# A minibinder against an Osmeridae caspase b-like protein

The target is caspase b-like isoform X2 from the smelt family, Osmeridae, possibly represented here by just one domain.

Target sequence: MATFKLLKILEGLELKELKEFQWHLCQGADSFEAIPRGRMERLDRQDTVDLMVRKWPENAKAVTLEILRKMDQNGLAERLVVQSRA

The starting minibinder, 68 residues long: SPFSSSRRAVIIETAVRIAREEIKDNPYLRERLSGVLEDGVEEVLQSDTDEDLKFLLDLIFKIAKRAQ

Predicted complex (target, then binder):
């Protein structure tokens, strides 16, 4: 999945929620390696997506979905699942 | 509608051409445009909606504007 689809999803986050999403990227999880916090400073939505797609060319969707679910952003998570033509 | 899809493709091509000229000397912005276009053109044409077209155009022009 490339930048456009993910950016449509992240556009649905308010600024505070974008910062929380970025925090999860910096924490990492069992399924994905943390992104250094210094890389996240001053990144807008597109910068964040570009970094994710470059780091995980085939898994950026899965990482996004996991984080959205952790944030209880179930509406955006469902949009992402539907958008991807499952 | 096939007519609507053809028109959207022409609009996108025009916007991309303008943006590429504006950002040709900026590697960061060129990479940023390339990322959006990688799947954005196909997605807009497949969705067959003006909403997705407008979203893509807004992204393209925001990138081009940053070169100014």
């Amino acid at each position: 999945m490339a930048t456009f689809k993910l950016l449509k999803i992240l556009e649905g986050l308010e600024l505070k929620e974008l910062k929380e999403f970025q925090w999860h990227l910096c924490q990492g999880a069992d399924s994905f390696e943390a992104i250094p916090r210094g890389r996240m400073e001053r990144l807008d939505r597109q910068d964040t997506v570009d970094l994710m797609v470059r780091k995980w060319p085939e898994n950026a969707k899965a990482v996004t979905l996991e984080i959205l679910r952790k944030m209880d952003q179930n509406g955006l998570a469902e949009r992402l699942v539907v958008q991807s033509r499952a | 509608s096939p007519f609507s899809s053809s028109r959207r493709a022409v609009i996108i091509e025009t916007a991309v051409r303008i943006a590429r000229e504006e950002i040709k000397d900026n590697p960061y912005l060129r990479e940023r445009l390339s990322g959006v276009l990688e799947d954005g053109v196909e997605e807009v044409l497949q969705s067959d909606t003006d909403e997705d077209l407008k979203f893509l155009l807004d992204l393209i022009f925001k990138i081009a504007k940053r070169a100014q």

The target's site is mostly helical. One stretch offers hydrophobic F4 and L7 among charged K5, K8 and E11, while another presents polar Q46, D47, D50 and R54. The binder meets them with its second and third helices.

Each candidate is made by mutating the template, the best design so far. All structures and binding effects are computed and would need confirming by experiment.

## 1. F55I/L56W

Binder F55 lies against target F4, L7, K8 and E11, and binder L56 also meets F4. Probably, F55I/L56W leaves the binder holding the target less tightly, so the template stays. No reliable pose emerges, but shrinking one side chain while enlarging its neighbor may spoil the fit around F4.

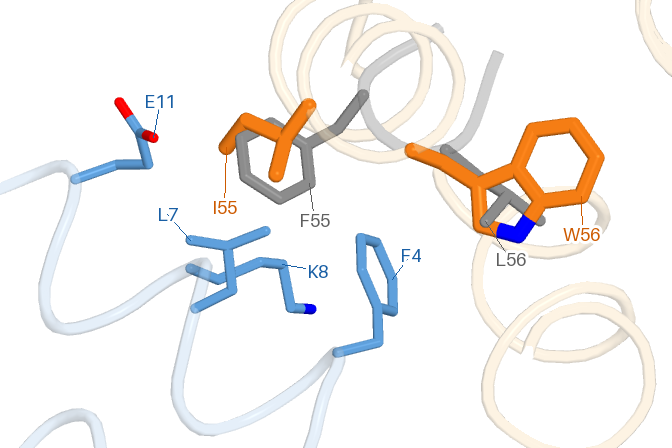
F55I/L56W beside target F4, L7, K8 and E11, with old side chains gray, new ones orange and target residues blue. Here and below, any dashes link polar atoms that lie close in one sampled model; only those that persist from model to model count as bonds in the text.

## 2. D39E

Binder D39 touches target A2 and F4 and hydrogen-bonds to the backbone of F4 and K5. For the D39E variant, the predicted strength of binding shrinks. Its placement is uncertain, but since glutamate keeps the charge, the extra length likely suits those backbone bonds poorly.

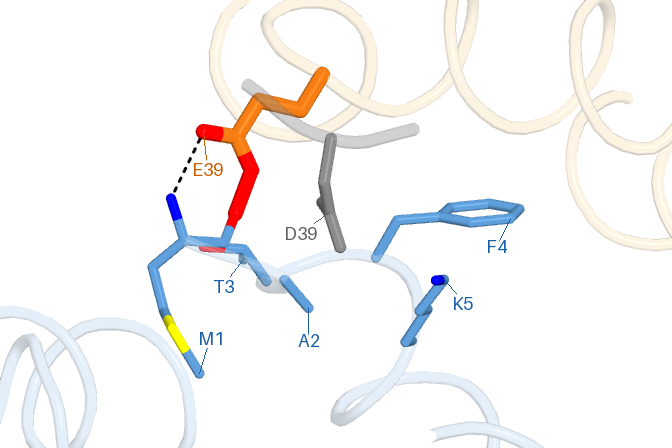
D39E beside target residues M1 through K5.

## 3. D39Q/L59I

Binder D39 holds the target backbone, while binder L59 rests on target F4 and L7. Due to D39Q/L59I, the modelled interaction is undermined. Without a dependable pose, a longer, neutral residue at 39 and altered branching at 59 both remain possible causes.

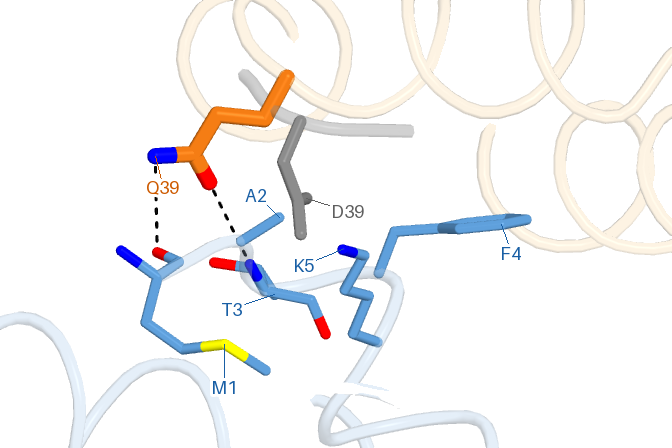
D39Q beside target residues M1 through K5.

## 4. V36P/L56V

Binder V36 grazes target T3, F4 and Q46, and binder L56 sits against F4. Probably, V36P/L56V leaves the binder attached far less tightly. The complex is unresolved, though proline could distort the second helix and valine could fall short of F4.

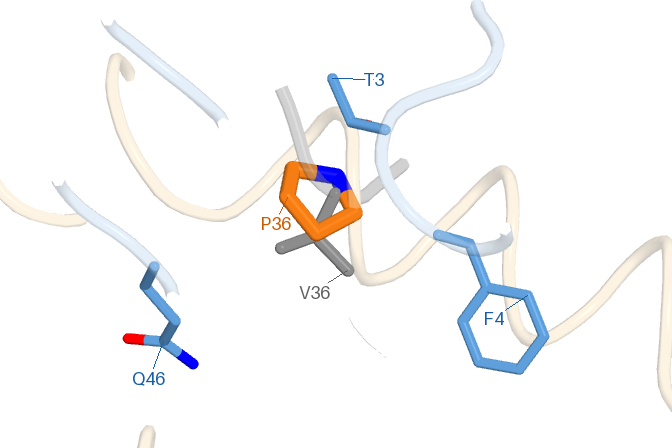
V36P near target T3, F4 and Q46.

## 5. E22Q/G35L

Binder E22, in the first helix, has no lasting target contact, while the backbone of binder G35 hydrogen-bonds to target T3. For E22Q/G35L, the predicted strength of binding grows greatly, and this candidate becomes the template.

L35 now rests on T3, while Q22 stays out of contact. Binder E38 and D52 gain packing against target M1 and F4 respectively, and binder V44 eases off F4. Leucine plausibly fills space that glycine left empty, although neither mutation is tested alone.

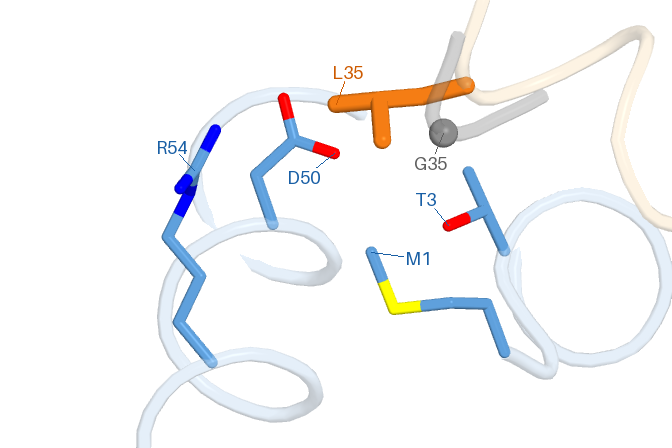
G35L among target M1, T3, D50 and R54.

## 6. G40L/L56N

Binder G40 skims target F4, which binder L56 contacts more fully. Due to G40L/L56N, the computed interaction is severely undermined. No trustworthy pose results; leucine may crowd F4, while asparagine makes its surroundings polar.

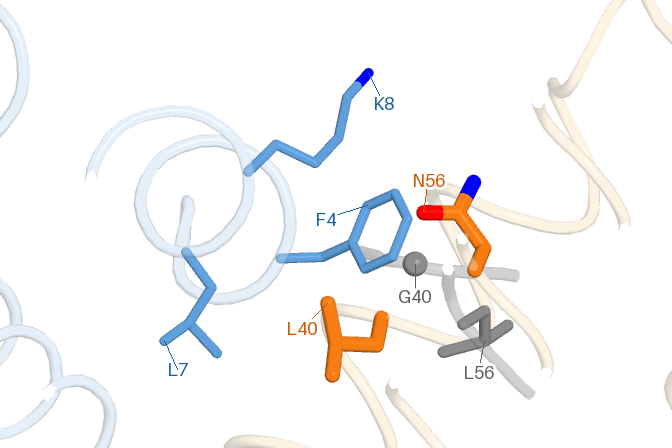
G40L/L56N laid onto the template's pose, with target F4, L7 and K8.

## 7. L56K/I63Y

In the binder's third helix, L56 meets target F4 and I63 meets target Q46. Probably, L56K/I63Y leaves the binder gripping far less tightly. The geometry is uncertain, but burying a charge beside F4 would be costly, and tyrosine adds bulk.

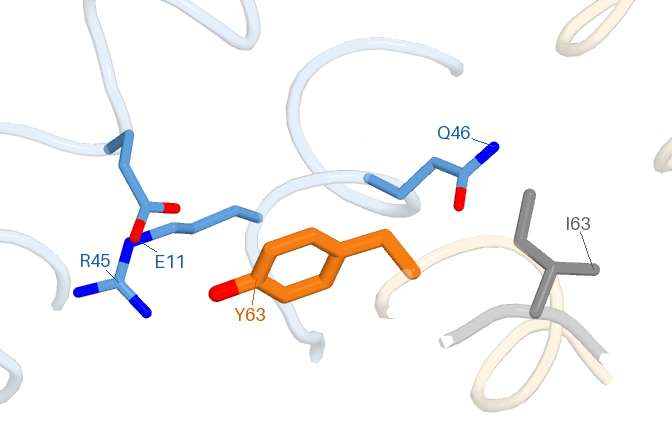
I63Y laid onto the template's pose, with target E11, R45 and Q46.

## 8. D39T

Binder D39 now touches target M1, A2 and F4 and bonds to the backbone of T3, F4 and K5. For D39T, the expected strength of binding shrinks sharply.

Threonine retains only the M1 contact and the F4 backbone bond, and binder E38 loses M1. Aspartate appears to cap the start of the target helix, accepting hydrogen bonds from exposed amides more fully than a hydroxyl can.

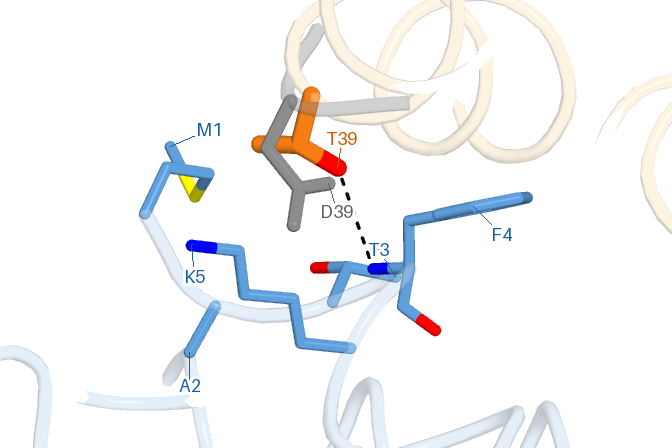
D39T beside target residues M1 through K5.

## 9. E43D/F55P

Binder E43 lies against target F4 and K5, forming a salt bridge with the latter; binder F55 spans target F4, L7, K8 and E11. Due to E43D/F55P, the predicted interaction is badly undermined.

D43 keeps the bridge and the F4 contact, but P55 reaches only K8. Lost aromatic packing and helix strain are plausible causes, though the shorter acid may contribute.

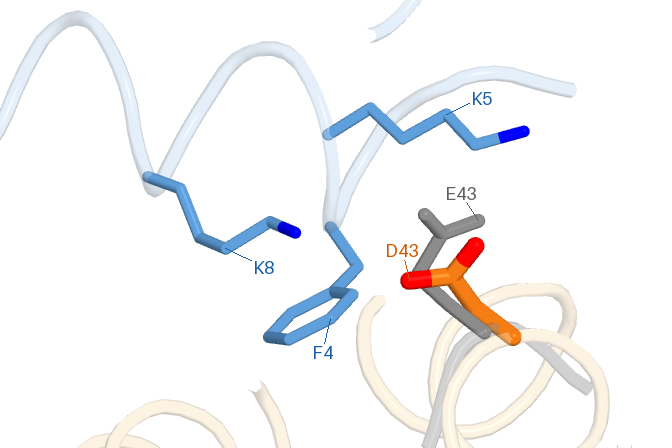
E43D with target F4, K5 and K8.

## 10. D58K

Binder D58, on the third helix, makes no persistent target contact. Probably, D58K leaves the binder holding the target more tightly, and it joins the template. K58 forms a salt bridge with target E11, suggesting that attraction replaces an unfavorable pairing of nearby acids.

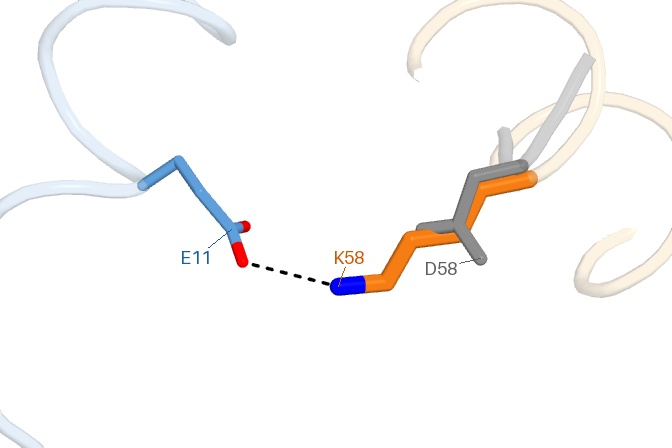
D58K with target E11.

## 11. E38D/K62E

Binder E38 leans on target M1, while binder K62 has no regular partner on the target. For E38D/K62E, the computed strength of binding grows, and both mutations are carried forward.

D38 only brushes M1, but E62 hydrogen-bonds to target Q46. Binder L35 gains contact with M1, and binder L59 with target Q46. Meanwhile, binder Y28 loses its bond to target D47, and binder R32 its bonds to target D44 and Q46. The new contacts may outweigh these losses, but the mutations' shares cannot be separated.

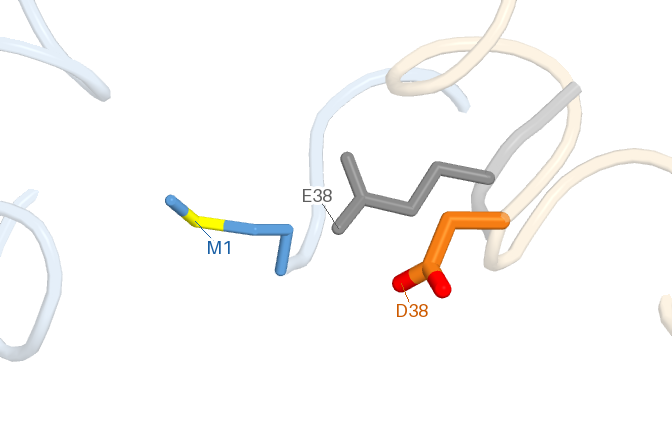
E38D with target M1.

## 12. L56F/I63V

Binder L56 adjoins target F4, and binder I63 now just grazes target Q46. Due to L56F/I63V, the modelled interaction is greatly undermined. No clear pose is available, but phenylalanine may be the wrong shape for the space beside F4 despite being hydrophobic.

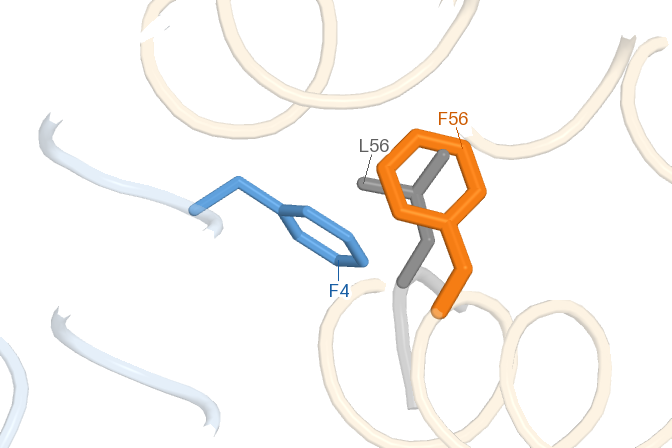
L56F with target F4.

## 13. R32Q/F55W

Binder R32 touches target Q46 and D50 and forms a salt bridge with D47; binder F55 covers target F4, L7, K8 and E11. Probably, R32Q/F55W leaves the binder bound far less tightly.

Q32 offers D47 only a hydrogen bond, and W55 misses L7 and K8. Both losses could matter, and new contacts from binder Y28 to target D47 and binder D39 to target M1 apparently fail to compensate.

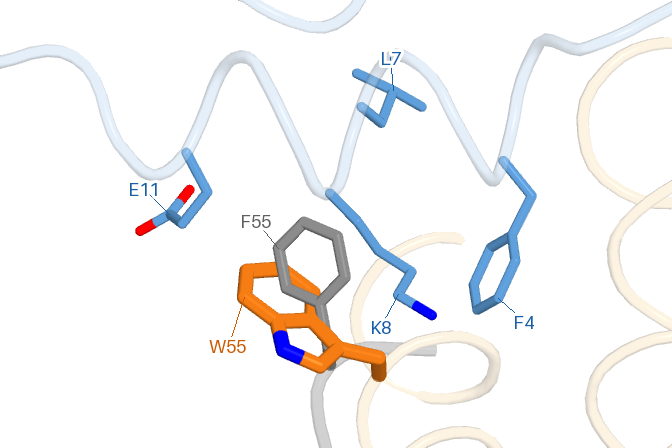
F55W with target F4, L7, K8 and E11.

## 14. V44I/D52Y

Binder V44 lightly touches target F4; binder D52 meets both F4 and target K8, pairing with the lysine's charge. For V44I/D52Y, the predicted strength of binding shrinks markedly. The pose is unsettled, but tyrosine cannot form that salt bridge, and either larger residue might crowd F4.

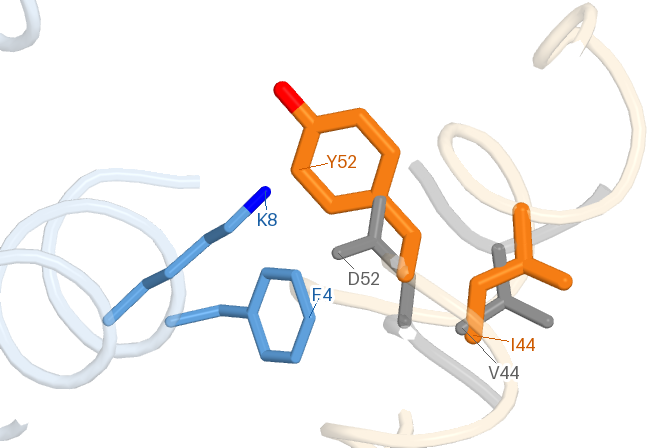
V44I/D52Y with target F4 and K8.

## 15. Y28F/I63N

Binder Y28 hydrogen-bonds to target D50 and lies along R54, while binder I63 skims target Q46. Under Y28F/I63N, the computed interaction is essentially undisturbed, and the template is retained. Both new residues only brush those partners, suggesting that the tyrosine's hydrogen bond adds little, unless the mutations offset each other.

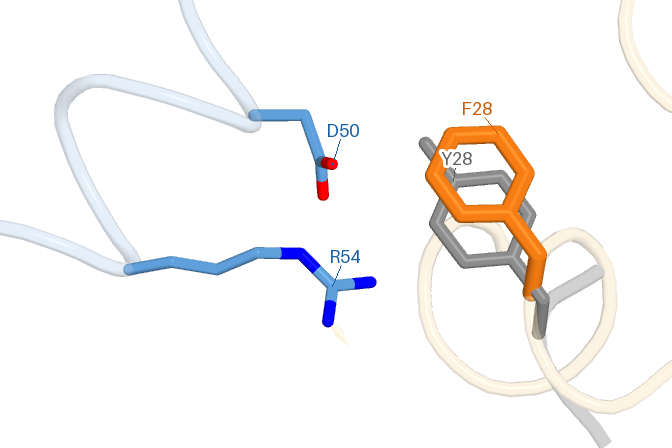
Y28F with target D50 and R54.

## 16. G40V/L59K

Binder G40 grazes target F4, and binder L59 contacts target F4, L7 and Q46. Probably, G40V/L59K leaves the binder holding on far less tightly. With no reliable structure, crowding at 40 and charge burial at 59 are tentative explanations.

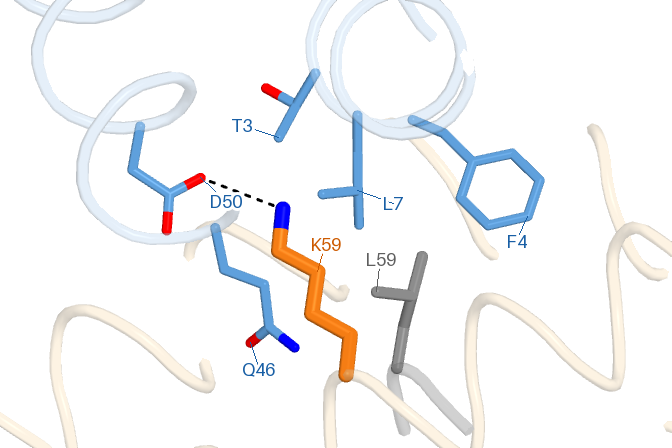
L59K among target T3, F4, L7, Q46 and D50.

## 17. Q46R/L59T

The binder's own Q46 has no stable target contact, while its L59 meets target F4, L7 and Q46. For Q46R/L59T, the expected strength of binding grows, making this candidate the template.

R46 hydrogen-bonds to the backbone of target A86, and T59 keeps only L7. Binder L35 gains a backbone bond to target T3, while binder R32 leaves target Q46. Arginine's reach may compensate for reduced packing, though neither mutation is isolated.

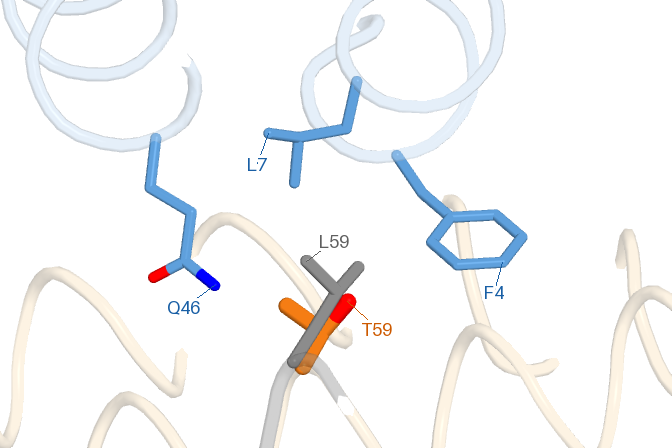
L59T with target F4, L7 and Q46.

## What the target wants from a binder

The best design is candidate 17, which carries E22Q/G35L/E38D/Q46R/D58K/L59T/K62E. It is predicted to bind far better than the starting design, through a confidently modelled interface.

Final sequence: SPFSSSRRAVIIETAVRIAREQIKDNPYLRERLSLVLDDGVEEVLRSDTDEDLKFLLKTIFEIAKRAQ

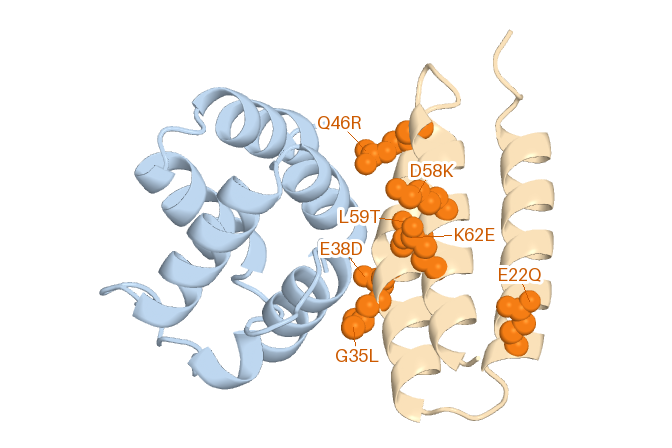
The final complex, with the target pale blue, the binder pale orange and side chains that differ from the start as orange spheres.

The predictions favor aspartate at binder position 39 to cap the target helix, with binder F55 and L56 fitted against target F4. Leucine at 35, introduced alongside E22Q, extends the packing over target M1, T3 and R54.

Around this core they favor complementary charges: binder E43 and D52 facing the target's lysines, binder K58 facing target E11, and binder R32 and R66 facing the acidic patch of target D44, D47 and D50. Hydrogen bonds from binder R46 and E62 accompany further gains in paired mutations. Binder positions 28 and 63 tolerate some change, and 59 accepts threonine alongside Q46R.

The predictions argue most directly against replacing binder D39, even with glutamate. Paired mutations also caution against replacing binder F55 or L56, enlarging G40, removing the charges at 32 or 52, placing proline in the contact helices, or putting lysine against target F4.